The target is a PhnB-like domain-containing protein from the Bacteroidota/Chlorobiota group, and the sequence used may be just one domain of it. Its site is a surface of strands and neighbouring loops, met here by a helical minibinder of 69 residues.

Target sequence: MQLIPYLTFPGTCEQAMEFYATCLGGTIVTKTTYNDSPIDVPNEVSGRIFNSELQSGNLRIKASDDLPNHPMTPGSGISLYILIDDIDKCHSLFKDLSQNGKTLFPMKDGFGMLKDQFGTQWMIVLNKH

Starting binder: SEEEELLEEIIEEVKEELEAATARKDALVAAGDPADEGVIEDLRERIFALRLAANVYFEFLQQARRRNQ

All structures and changes in binding here are computed by a model that judges predicted interfaces, and none is measured. Each round makes one or more replacements in the working design, the best binder so far, and is compared with it.

Problem: What does E to Y at position 45, in the binder's second helix, do?

Solution: The predicted effect is strongly negative. E45 forms salt bridges with the target's K102 and K115 and rests against its L104. With tyrosine the complex cannot be modelled reliably, so the new contacts are unknown, but losing a negative charge between lysines is a plausible cause.

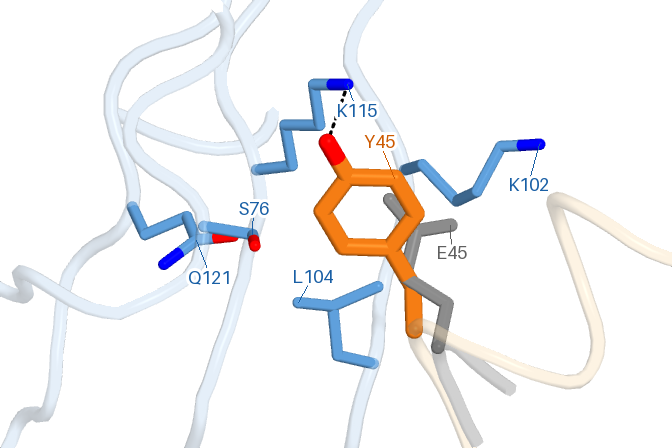
E to Y at position 45 near target K102, L104 and K115, with the old side chain gray, the new one orange and target residues blue. The close-ups each come from a single predicted structure, whose polar contacts are dashed; the text counts only contacts that most of the models share.

Problem: What follows from E to D at position 45 together with L to F at position 52?

Solution: Together they have a negative predicted effect, and the binder's placement becomes uncertain. Aspartate keeps the charge but has less reach toward target K102 and K115, while phenylalanine adds bulk where L52 meets target M113 and M123. Either could be responsible.

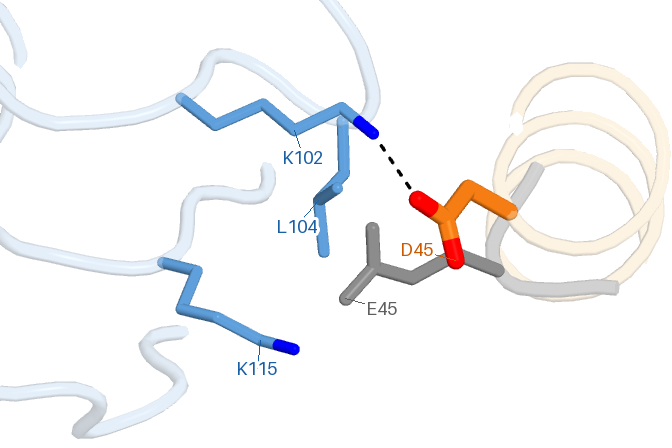
E to D at position 45, with target K102, L104 and K115.

Problem: How does F to Q at position 48, in the second helix, fare?

Solution: The predicted effect is positive, and Q48 joins the working design. F48 lies against the target's M113, whereas glutamine hydrogen-bonds to the backbone of target S76. This spot may suit a flexible polar side chain better than a ring.

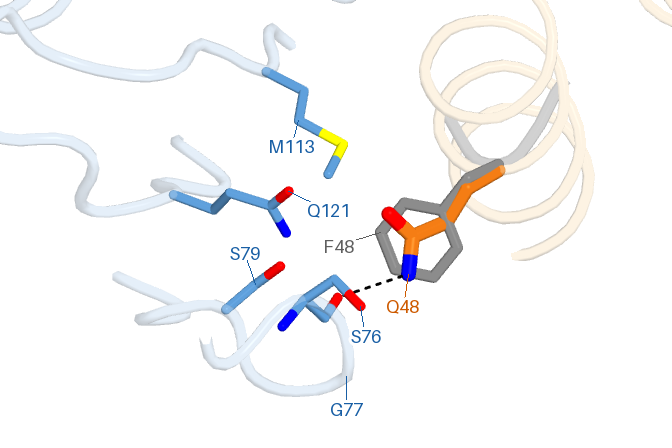
F to Q at position 48, with target S76, M113 and Q121.

Problem: What comes of F to W at position 60, further along that helix?

Solution: This replacement is negative in the prediction. F60 sits against the target's G110, V125 and K128. Tryptophan keeps those contacts and adds target F111, so the contacts alone do not explain the loss. The larger ring may fit less comfortably.

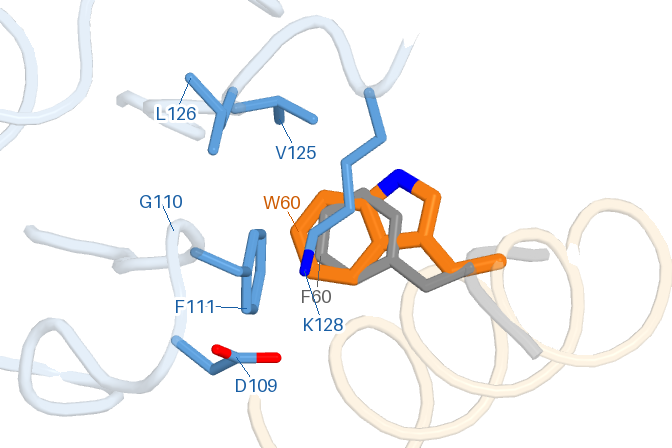
F to W at position 60, with target G110, F111, V125 and K128.

Problem: And F to V at position 60?

Solution: The predicted effect is negative. Valine still touches the target's K128 but loses G110 and V125. It is hydrophobic, yet probably too short to cover the surface that the phenyl ring covers.

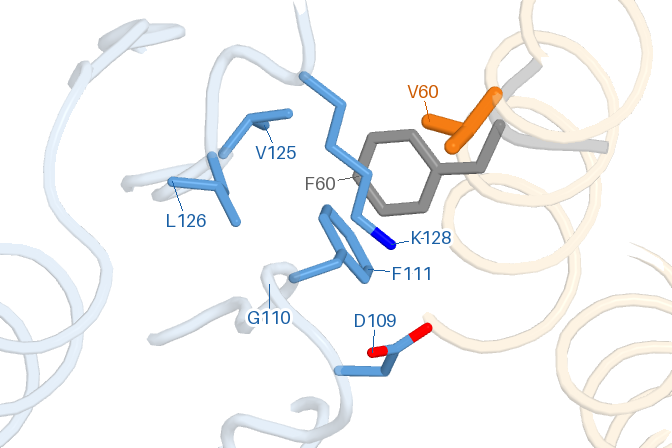
F to V at position 60, with target G110, V125 and K128.

Problem: What happens with A to E at position 27, in the first helix?

Solution: The predicted effect is neutral, and the working design keeps A27. Neither side chain makes a lasting contact with the target, so the added charge appears to have nothing to act on.

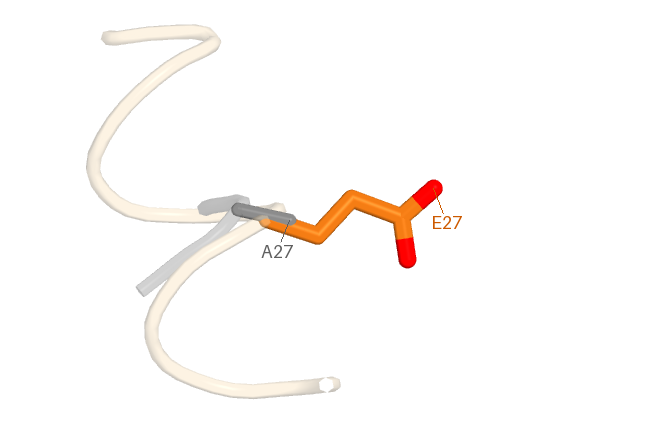
A to E at position 27, with no target residue near enough to draw.

Problem: How does the design respond to E to W at position 45?

Solution: It shows a large negative predicted effect. Tryptophan lies against the target's S76, L104, K115 and Q121, and binder Y57 gains a contact with target D109. The salt bridges to K102 and K115 are gone, however, and the extra packing apparently cannot make up for them.

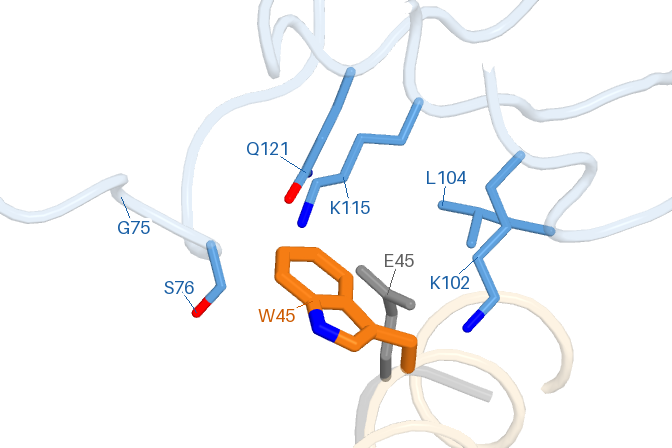
E to W at position 45, with target S76, K102, L104, K115 and Q121.

Problem: What about E to A at position 45 with R to Q at position 67?

Solution: The pair's predicted effect is sharply negative. Alanine loses the salt bridges and only grazes target L104. Near the binder's end, Q67 hydrogen-bonds to the backbone of target H129, where R67 bonds to that of K128. Elsewhere, binder E3 pairs with target K128 and binder Y57 meets target D109. The loss resembles earlier results at position 45, though Q67 may contribute.

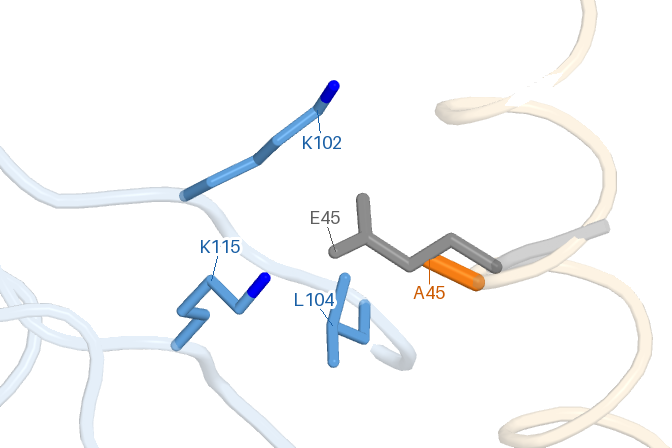
E to A at position 45, with target K102, L104 and K115.

Problem: What does L to R at position 50, in the second helix, bring?

Solution: A positive predicted effect, so R50 is carried forward. Like leucine, arginine packs against the target's F105, and it adds a hydrogen bond to the backbone of target L104. Its long carbon stem and polar tip seem to serve both purposes, although binder E45 loses its contact with L104 in this model.

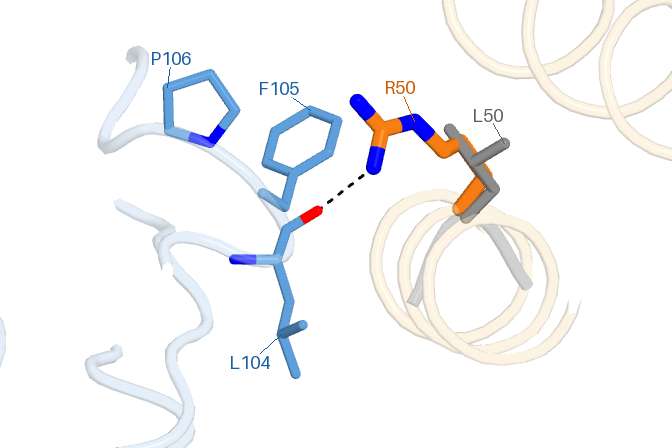
L to R at position 50, with target L104, F105 and P106.

Problem: How do A to E at position 20 and K to Y at position 25, both in the first helix, turn out?

Solution: Their joint predicted effect is positive, and both enter the working design. Position 20 has no stable target contact before or after. K25 has none either, but Y25 settles against H70 in a target loop. That ring contact is a plausible source of the gain, though neither replacement is tested alone.

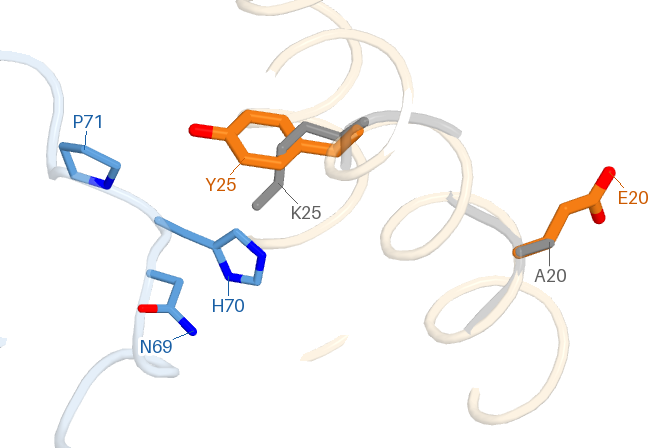
K to Y at position 25 and A to E at position 20, with the old binder laid onto the new pose near target N69, H70 and P71.

Problem: What results from L to F at position 52 plus F to Q at position 60?

Solution: The predicted effect is heavily negative, and no dependable pose emerges. L52 nestles among the target's Y6, M113 and M123, where a rigid ring might crowd. Glutamine removes the ring that covers target G110, V125 and K128. The blame cannot be divided between them.

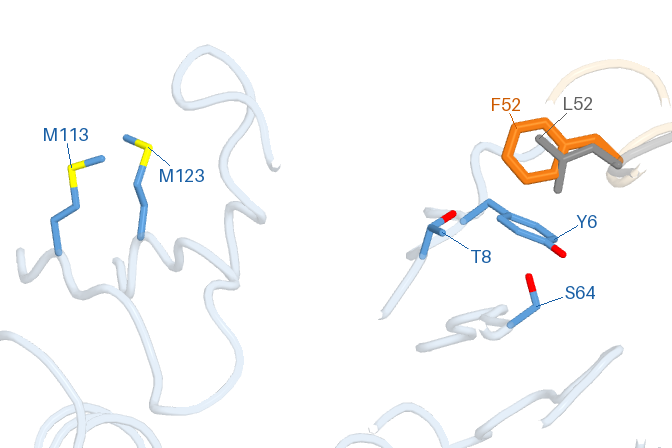
L to F at position 52, with target Y6, M113 and M123.

Problem: What does R to I at position 50 do?

Solution: Its predicted effect is negative. Isoleucine cannot hydrogen-bond through its side chain to the backbone of target L104, and it hardly reaches F105. Binder I10 and V14 lose target K108 and F105 respectively, while binder V56 and Y57 pick up target V125 and D109. This suggests a shifted fit, and that reach and a polar tip matter here.

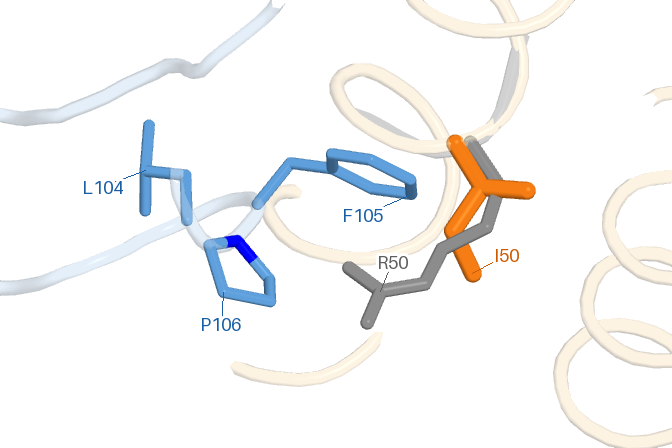
R to I at position 50, with target L104, F105 and P106.

Problem: How does Y to W at position 25 compare?

Solution: The predicted effect is essentially nil, so Y25 stays. Tryptophan extends the contact from target H70 to N69 and P71, and binder R44 gains a hydrogen bond to target S76. The loop seems to accept either ring without rewarding the larger one.

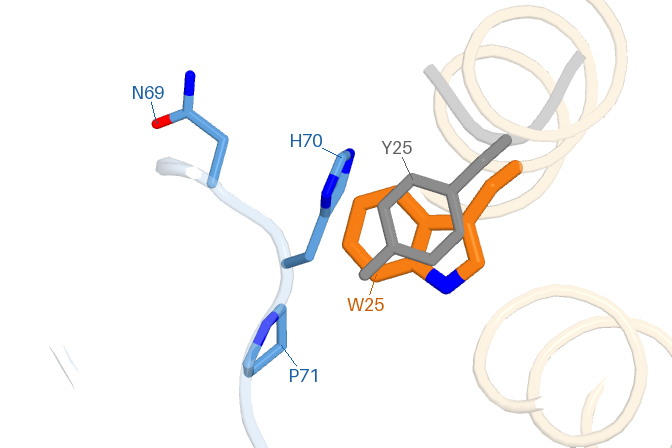
Y to W at position 25, with target N69, H70 and P71.

Problem: What happens when Q to F at position 48 accompanies F to W at position 60?

Solution: The predicted effect is negative by a wide margin. Q48 by now only brushes target T8, whereas F48 packs against T8 and M113. W60 again adds target F111 to the contacts of F60. The added contacts do not explain the drop, but each ring also does worse than its alternative in an earlier round, so both may contribute.

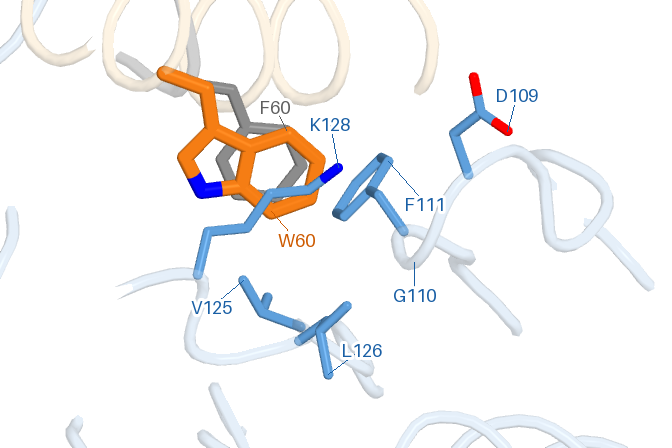
F to W at position 60, with target G110, F111, V125 and K128.

Problem: What is the result of F to N at position 60?

Solution: A strongly negative effect is predicted, and the model cannot place the binder with confidence. Small, polar asparagine is probably a poor substitute for a ring lying across the target's G110, V125 and K128.

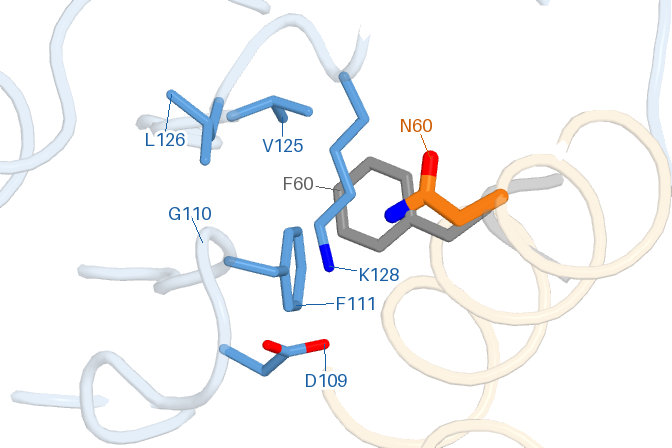
F to N at position 60, with target G110, V125 and K128.

Problem: How does N to V at position 55, in the second helix, fare?

Solution: Here the predicted effect is large and negative. N55 hydrogen-bonds to the target's Y6 and the backbone of its F50, and packs against its F50 and N51. The valine variant has no trustworthy pose, but its side chain cannot make those bonds, which likely matters.

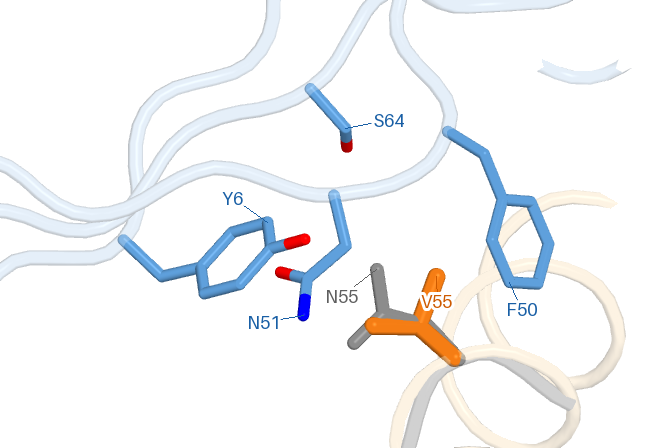
N to V at position 55, with target Y6, F50 and N51.

Problem: What follows from F to K at position 60?

Solution: The predicted effect is steeply negative. Lysine trades the ring's packing for hydrogen bonds to the backbone of target G110 and L126. Binder K15 and V56 gain contacts with target P38 and V125 respectively, while binder R67 loses its bond to the backbone of target H129. The new bonds apparently do not compensate for the ring.

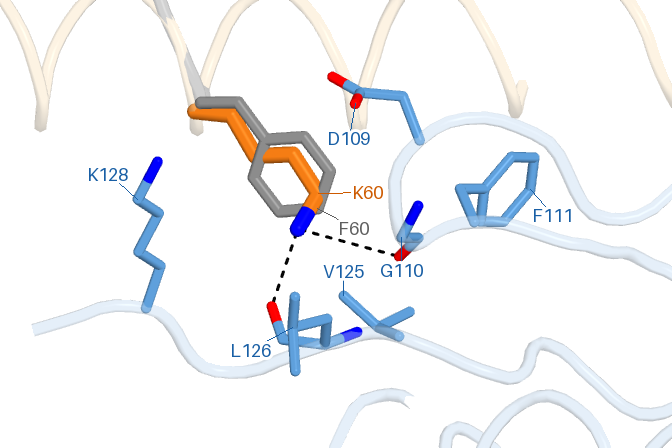
F to K at position 60, with target G110, V125, L126 and K128.

Problem: What does E to W at position 45 do in the present working design?

Solution: The predicted effect is negative, though less severe than before. Tryptophan touches the target's T73, S76, L104, K115 and Q121, and binder T22 reaches target H70. Once more, broad packing seems worth less than the salt bridges to K102 and K115.

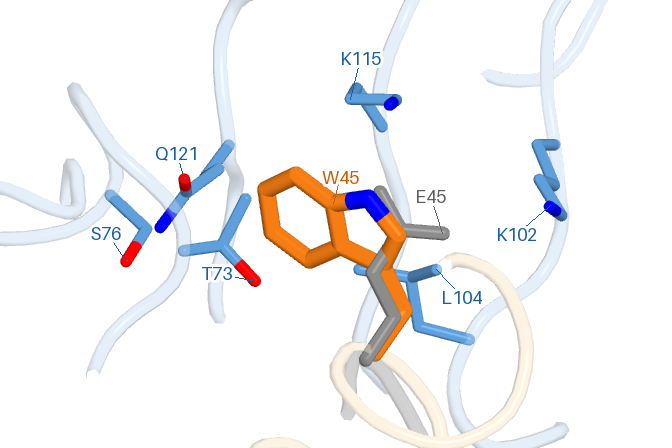
E to W at position 45, with target T73, S76, K102, L104, K115 and Q121.

Problem: What comes of E to I at position 13, in the first helix, with L to P at position 52?

Solution: The combination has a very negative predicted effect. I13 gives up the salt bridge to target K108. P52 keeps target M123 but loses Y6 and M113, and proline tends to disrupt a helix. Binder R67 also loses its bond to the backbone of target H129. Either replacement could account for the result.

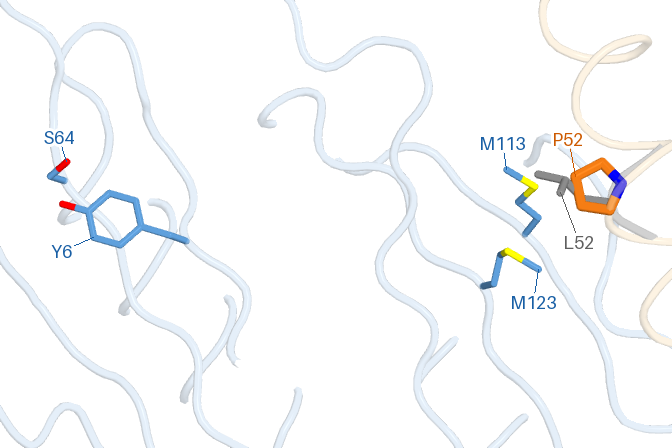
L to P at position 52, with target Y6, M113 and M123.

The best design overall carries A to E at position 20, K to Y at position 25, F to Q at position 48 and L to R at position 50. It is predicted to bind far better than the starting binder, and its interface is modelled with confidence.

Final binder: SEEEELLEEIIEEVKEELEEATARYDALVAAGDPADEGVIEDLRERIQARRLAANVYFEFLQQARRRNQ

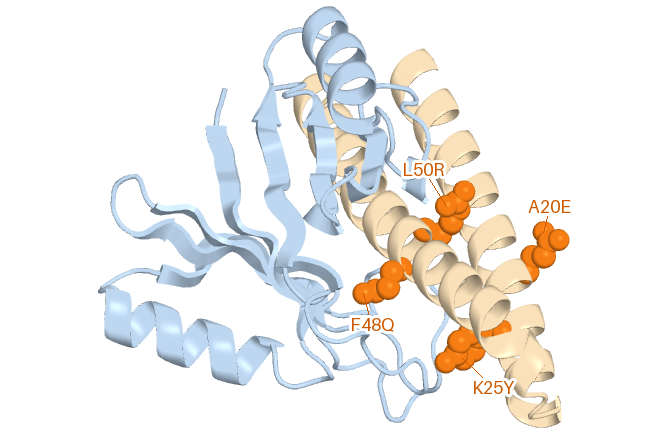
The whole final complex, with the target pale blue, the binder pale orange and the side chains that differ from the start as orange spheres.

Against this target, the predictions favor glutamate at binder position 45 to pair with the target's K102 and K115, asparagine at 55 to bond with its Y6 and F50 backbone, and phenylalanine at 60 to cover its G110, V125 and K128. They prefer arginine at 50, reaching the target's L104 backbone and F105, and glutamine over phenylalanine at 48. Tyrosine and tryptophan do about equally well at 25, beside target H70. Leucine at 52 and glutamate at 13 look worth keeping, though they are changed only alongside other positions. Binder R51, bonding with target Y34, S64 and D66, and binder Y57, lying on target F105 and F111, also carry the modelled interface but go untested.

The predictions disfavor trading the charge at 45 for bulk, removing the hydrogen-bonding groups at 50 or 55, and putting a larger, smaller or polar side chain at 60. A replacement that merely touches more of the target is not, for that reason, predicted to bind better.